Biochemist: The target is the chemotaxis protein CheX from Sporichthya: MSTLMLATDELRGLIDDIWTSLFETPLDQDAPMPDDPVTAFVDISGGWQGRVLVATTTEGALALAAHMLAVPESTVREADLADAIGELANIVGGSVKSCVDGQSTLSLPNVSRFAPGAPGPDALQVLATWHHHPLCIRVAPARPLIPARRSSSEGSTS

The starting binder is: SKEEEDRALAKTLLKILERLKKNGINNKELVEHIIDFILRMLERIRETHPDMADRLMEEVKREKEEIIREIEERNQ

Backbone model:
Amino acid sequence: MSTLMLATDELRGLIDDIWTSLFETPLDQDAPMPDDPVTAFVDISGGWQGRVLVATTTEGALALAAHMLAVPESTVREADLADAIGELANIVGGSVKSCVDGQSTLSLPNVSRFAPGAPGPDALQVLATWHHHPLCIRVAPARPLIPARRSSSEGSTS
Amino acid sequence: SKEEEDRALAKTLLKILERLKKNGINNKELVEHIIDFILRMLERIRETHPDMADRLMEEVKREKEEIIREIEERNQ
């Protein structure tokens, strides 16, 4: 039986390690959920199933991409923005995967403009600021797999 | 200029590597994913500066092995 062995404060620690490595400083104070976000996510599959996402505003994504690529924001192309945010989701997701007990795999990143919605009761979430941009990092178990016990075994795909 | 941007990118990537070395991170998968990001960005530089990119990629791969070995030693 595989579980995610991670608490919110441990997730903050992973994120601080990632941000200090990539951007020299950890994330700043708490923030509201980003409006009109760019969201990147990866899926963890295996004994534990869930999603790791990174979301920020378009302006935040542009600033992150510019920083990661060492270029002015005005030169960041849409493909570079998507690649940068996807890379962040991949790095965070890989770190979280190391906290899953048992065997698991990590999907390639997917980038979209959908807002992530409210977190479920079992989700871990960090809301923070990076250079005045709001940022959401969330680790959530896959939702529709366990709505009721009567239908738990049918037609699952991954 | 493009050449100037690629040099700045290379410098930024090496600073990330140095911070990985200095920060004493114990999470092997975190380190591996950041180094994979570094290598993918150096691949972009190869289009304009193939000799520099190749030398830096080999250096990054060697440093990866050292960082991972140190993590494994600390966790033993």

Structural biologist: Every structure and effect here comes from computational prediction of the interface, not from measurement.

Biochemist: Binder R19 hydrogen-bonds to the backbone of target T20, S21 and L22, while binder N23 grazes T20 and S21. Would ordering R19H with N23L give me a better binder?

Structural biologist: No, a much worse one is predicted, with no reliable placement on the target. Histidine may fall short of arginine's backbone partners, but either mutation could be responsible.

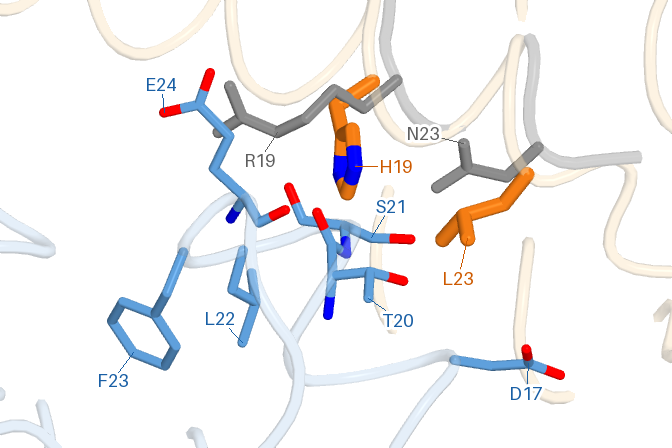
R19H and N23L overlaid on the parent pose near target T20, S21 and L22, with old side chains gray, new ones orange and target residues blue. Only one of the repeated predictions is pictured each time, with dashes for its possible hydrogen bonds; the text counts only contacts that most of the models share.

Biochemist: Binder N27 hydrogen-bonds to target S98, and binder I34 rests against target L22 and I91. What happens with N27S and I34V?

Structural biologist: Binding probably deteriorates sharply. The binder shifts, leaving S27 skimming target L106 and V34 against target E87 and N90. Shortening both side chains may remove what held the original pose.

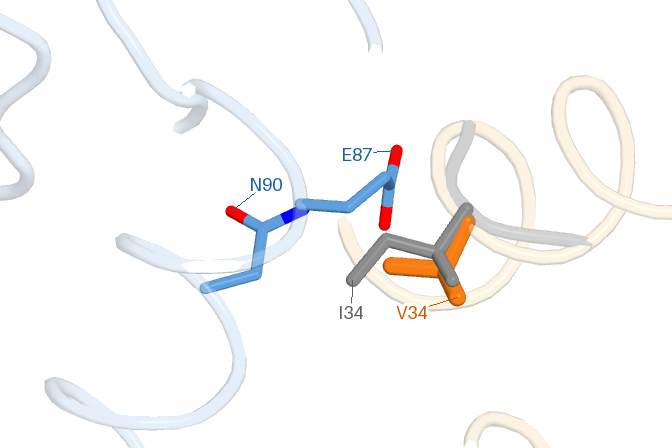
I34V by target E87 and N90, with the binders superimposed.

Biochemist: Next come E5M, L30F, I34V and F37L. The original residues touch target V71, I18/S95, L22/I91 and L22/M68/E87, respectively. Which way does binding move?

Structural biologist: Steeply downward in the prediction, which finds no convincing pose. Reshaping so much of the binder's second helix may spoil its hydrophobic fit.

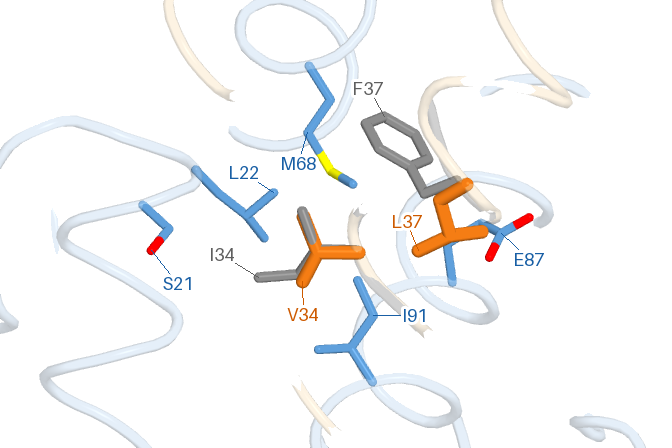
F37L and I34V overlaid on the parent pose near target L22, M68 and I91.

Biochemist: Binder R19 still holds the target backbone, and F37 meets target L22, M68 and E87. How would R19N with F37Y change the interaction?

Structural biologist: They are predicted to strengthen it, so this becomes the parent sequence. N19 keeps a backbone hydrogen bond to target S21, Y37 adds target I91, and binder K15 gains a salt bridge to target E24. Tyrosine plausibly suits this partly polar patch, though the credit is shared.

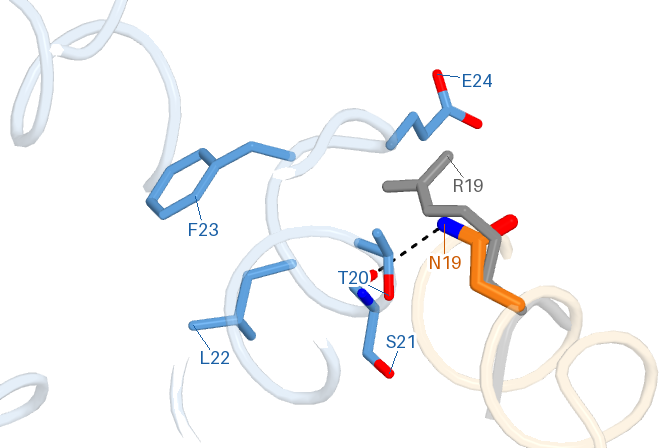
R19N beside target S21, L22 and E24.

Biochemist: Any benefit from L9R, N19K, L30K and Y37V? Binder L9 touches target L69, N19 bonds to target S21, L30 meets target I18 and S95, and Y37 covers that mixed patch.

Structural biologist: None, they're a large predicted liability. The binder repositions, with K30 hydrogen-bonding to target N90 and S107, and V37 lying against target D83 and E87. Replacing greasy side chains with charges and removing the ring probably undermines the original fit.

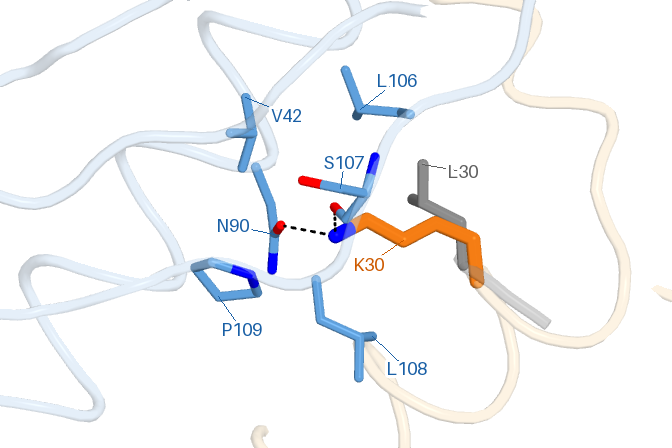
L30K near target N90, L106 and S107, with the binders superimposed.

Biochemist: Binder E5 touches target V71, and E29 touches target S98. With E5R and E29R, is binding tightened or loosened?

Structural biologist: Greatly loosened, by the look of the prediction. Both contacts persist and R5 adds a salt bridge to target D80, but binder L30 loses target S95 and binder I34 loses target I91. The contacts don't clearly explain so large a drop.

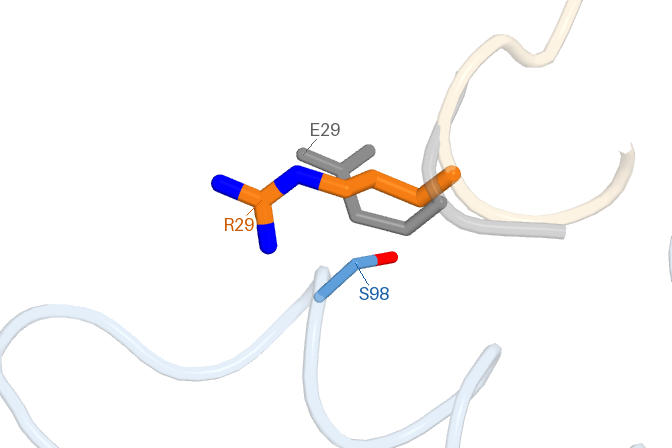
E29R beside target S98.

Biochemist: Would ordering E5Y with T12F give me a better binder? E5 sits against target V71, and T12 only brushes target H67 and A70.

Structural biologist: No, a far worse one is expected. Y5 reaches target V71, P72 and T75, and F12 meets target H67 and M68. More contact evidently needn't help, and the cause is unclear.

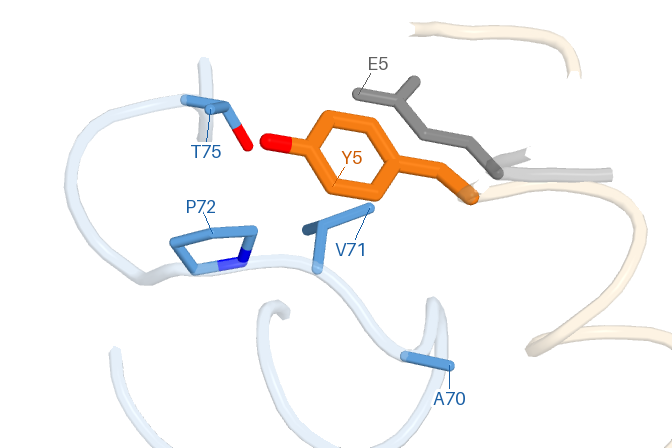
E5Y near target V71, P72 and T75.

Biochemist: Binder A8 skims target A70, and E29 leans on target S98. What happens with A8M and E29T?

Structural biologist: Binding probably stays level, and the parent sequence stands. Both contacts are much as before, suggesting that position 29 doesn't need its negative charge.

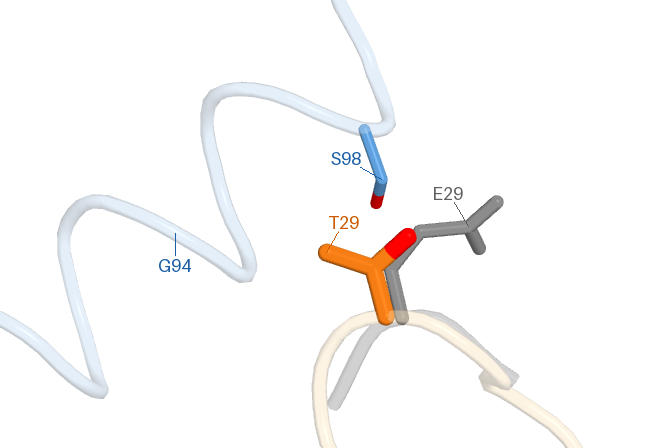
E29T beside target G94 and S98.

Biochemist: Which direction for I16Y, L20A, I34L and Y37F? The parent residues touch target L22, S21, I91 and the L22/M68/E87/I91 patch, respectively.

Structural biologist: Far downward, as modelled. Y16 adds hydrogen bonds to target H67 and F37 keeps tyrosine's partners, but A20 nearly loses S21 and L34 switches to L22. The bulky Y16 may displace its neighbours, though no mutation is isolated.

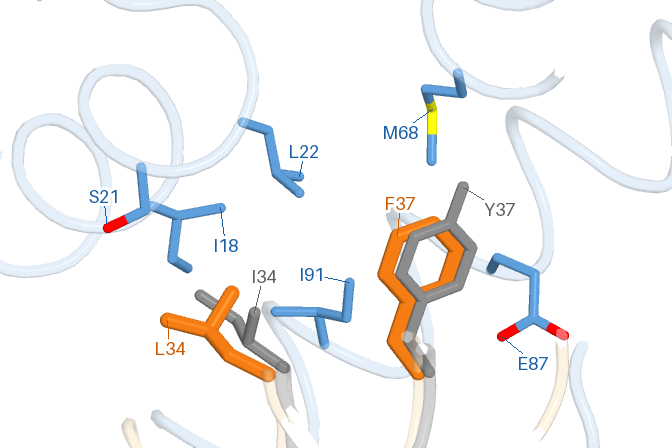
Y37F and I34L near target L22, M68, E87 and I91.

Biochemist: Binder T12 grazes target H67 and A70, N27 grazes target L14 and S98, E29 touches target S98, and H33 meets target I91 and G94. How would T12R, N27R, E29G and H33Q change things?

Structural biologist: They are predicted to strengthen binding, and all enter the parent sequence. R12 hydrogen-bonds to target H67, including its backbone, while R27 lies along target L14 and forms a salt bridge with target D17. Q33 keeps histidine's partners, and G29 makes little contact. The arginines' reach is a plausible explanation, but the four act together.

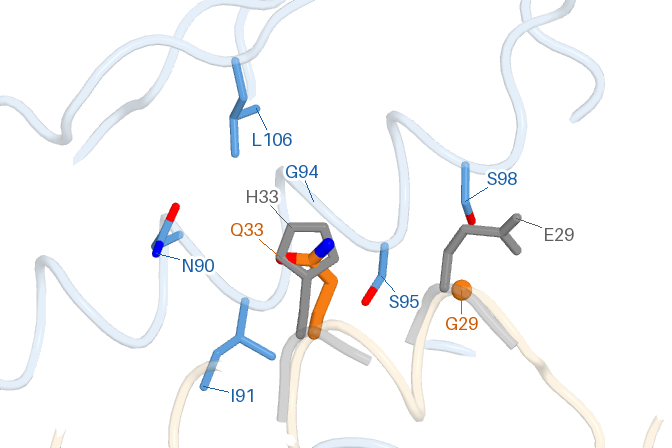
H33Q and E29G near target I91, G94, S95 and S98.

Biochemist: Binder L30 now sits against target D17 and I18, while binder A53, in the third helix, has no consistent target contact. Any benefit from L30A with A53G?

Structural biologist: None, they're a predicted liability. A30 touches only target S95, and G53 stays off the interface. Alanine probably leaves I18 uncovered, and glycine could also destabilize its helix.

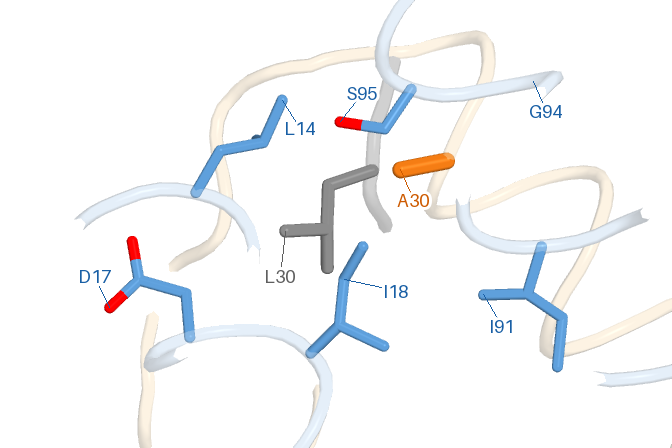
L30A near target D17, I18 and S95.

Biochemist: Do E5A, L9V, N19K and M41R tighten or loosen binding? Binder E5 meets target V71, L9 meets target L69, N19 bonds to target S21, and M41 brushes L69.

Structural biologist: They loosen it, judging by the prediction. V9 and R41 keep their contacts, but A5 loses V71 and K19 bonds to the backbone of target T20 instead. The salt bridge from binder K15 to target E24 disappears too, which may contribute.

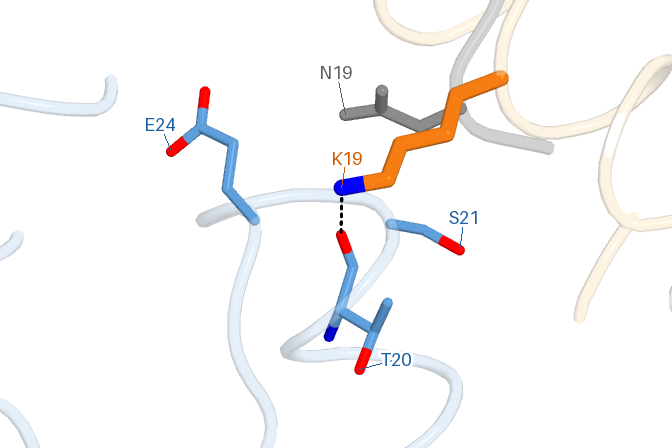
N19K near target T20, S21 and E24.

Biochemist: Binder N19 bonds to target S21, and loop residue I25 touches target D17. Would ordering N19Y with I25L get me something better?

Structural biologist: No, a predicted equivalent, so the parent sequence stays. Y19 lies against target T20 and S21, while L25 only skims D17 and S21. The ring's contact may offset the lost hydrogen bond.

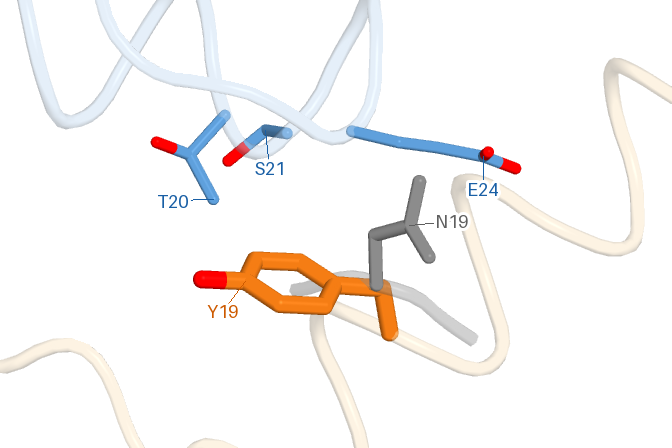
N19Y beside target T20, S21 and E24.

Biochemist: What happens with R12A, I16L, I34E and M41S? Binder R12 bonds to target H67 and I16 touches target L22, while I34 lightly borders target I18, S21, L22 and I91, and M41 brushes target L69.

Structural biologist: Binding probably deteriorates severely, and no trustworthy pose emerges. Alanine cannot make arginine's hydrogen bonds, and glutamate brings charge into greasy surroundings. Either could matter.

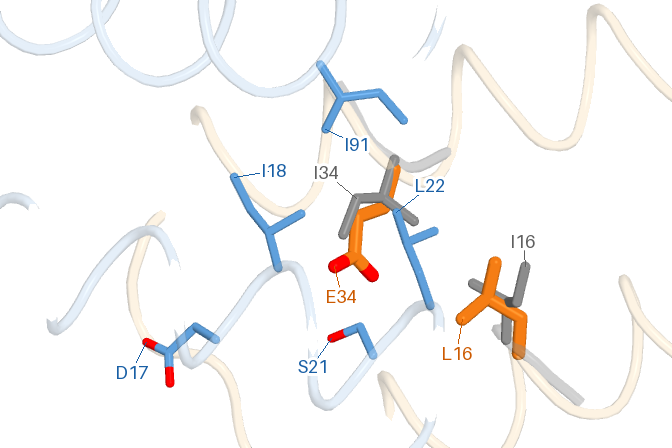
I34E and I16L overlaid on the parent pose near target I18, L22 and I91.

Biochemist: Binder R40 forms a salt bridge with target E87, L20 touches target S21, and A8 and M41 graze target A70 and L69. Which direction for A8L, L20Y, R40Y and M41F?

Structural biologist: Downward, in the prediction. Y40 hydrogen-bonds to target D83 and F41 meets L69 and E87, while L8 and Y20 make little contact. Those gains may not repay the lost charge pair and the slacker contact with S21.

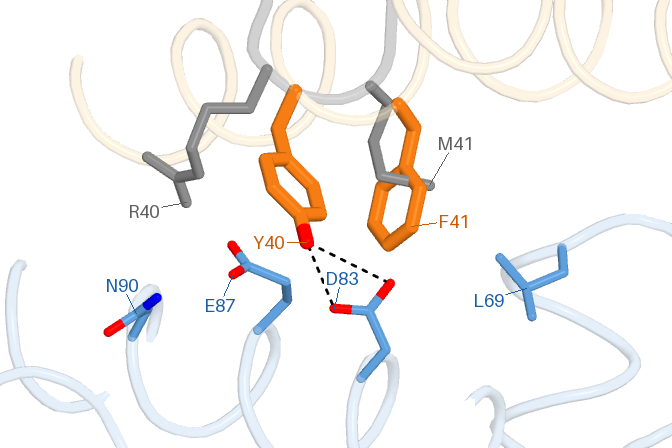
R40Y and M41F near target L69, D83 and E87.

Biochemist: Binder L9 rests on target L69, and I34 sits loosely by target I18, S21, L22 and I91. How would L9R with I34F change the interaction?

Structural biologist: They are expected to weaken it. R9 adds a hydrogen bond to L69's backbone, and F34 presses more fully against the same neighbours. The contacts don't account for the decline, though crowding or charge beside L69 might.

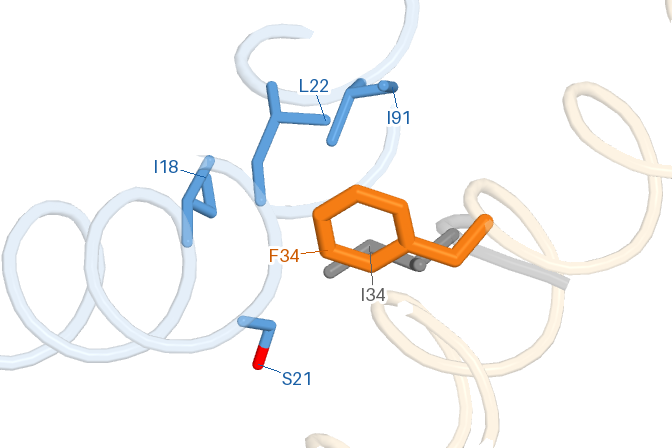
I34F among target I18, S21, L22 and I91.

Biochemist: Any benefit from R12N with L20S? Binder R12 engages target H67 and A70, and L20 touches target S21.

Structural biologist: None, they're predicted to do harm. N12 bonds to the backbone of target H67 and M68 but loses the H67 side chain, and S20 hardly reaches S21. Both replacements may simply be too short.

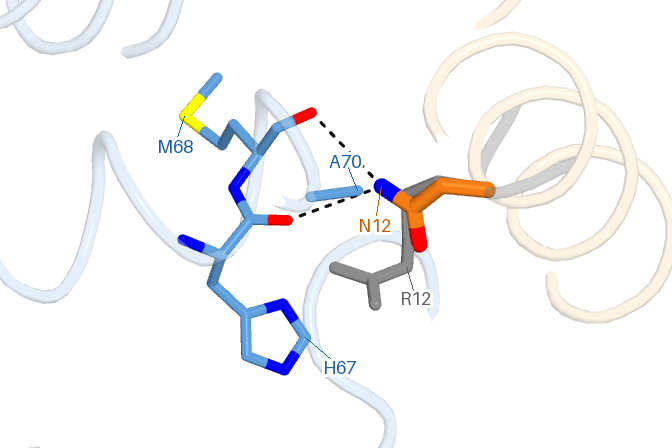
R12N near target H67, M68 and A70.

Biochemist: Binder L9 meets target L69, and I16 meets target L22. With L9V and I16V, is binding tightened or loosened?

Structural biologist: Seemingly neither, as computed, and the parent sequence remains. Each valine keeps its partner, so a smaller aliphatic side chain appears sufficient.

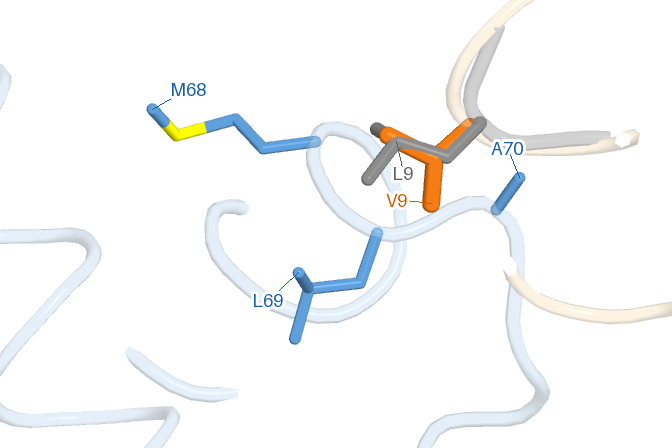
L9V beside target M68, L69 and A70.

Biochemist: Binder N19 bonds to target S21, and R27 engages target L14 and D17. Would ordering N19R with R27K give me a better binder?

Structural biologist: No, an equivalent one is predicted. K27 preserves the D17 salt bridge, while R19 regains its backbone bonds and takes over target E24 from binder K15. That looks like an even trade, and it suggests asparagine isn't essential at 19.

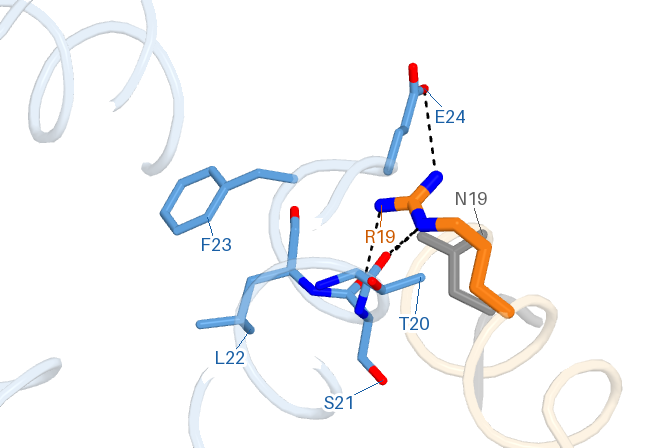
N19R near target T20, S21, L22 and E24.

Biochemist: Which design comes out best overall?

Structural biologist: The parent sequence carrying T12R, R19N, N27R, E29G, H33Q and F37Y, which has a confidently modelled interface and is predicted to bind better than the start: SKEEEDRALAKRLLKILENLKKNGINRKGLVEQIIDYILRMLERIRETHPDMADRLMEEVKREKEEIIREIEERNQ

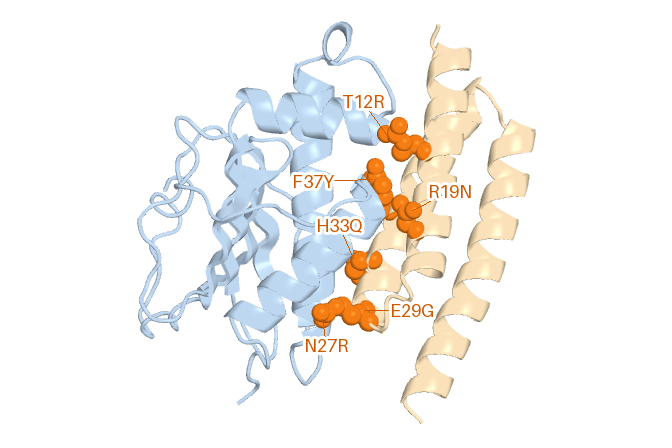
The whole final complex, with the target pale blue, the binder pale orange and side chains that differ from the start as orange spheres.

Biochemist: So what does this target want from a binder?

Structural biologist: The predictions favor a hydrophobic centre with polar anchors around it, although the mutations came in groups and individual roles are inferred. At the centre, they favor binder Y37 over target L22, M68, E87 and I91, leucine at 30 against target I18, and isoleucine at 34. Binder positions 9 and 16 suit modest aliphatic side chains facing target L69 and L22, and binder L20 is best kept beside target S21.

Around that, they favor long, positive side chains: binder R12 at target H67, K15 at target E24, arginine or lysine at 27 for target D17, and R40 at target E87. Binder position 19 accepts asparagine, arginine or tyrosine, and 29 can be small.

The predictions discourage replacing binder E5, shrinking L20, L30 or Y37, putting charge at 9, 30 or 34, and adding bulky rings merely to gain contact.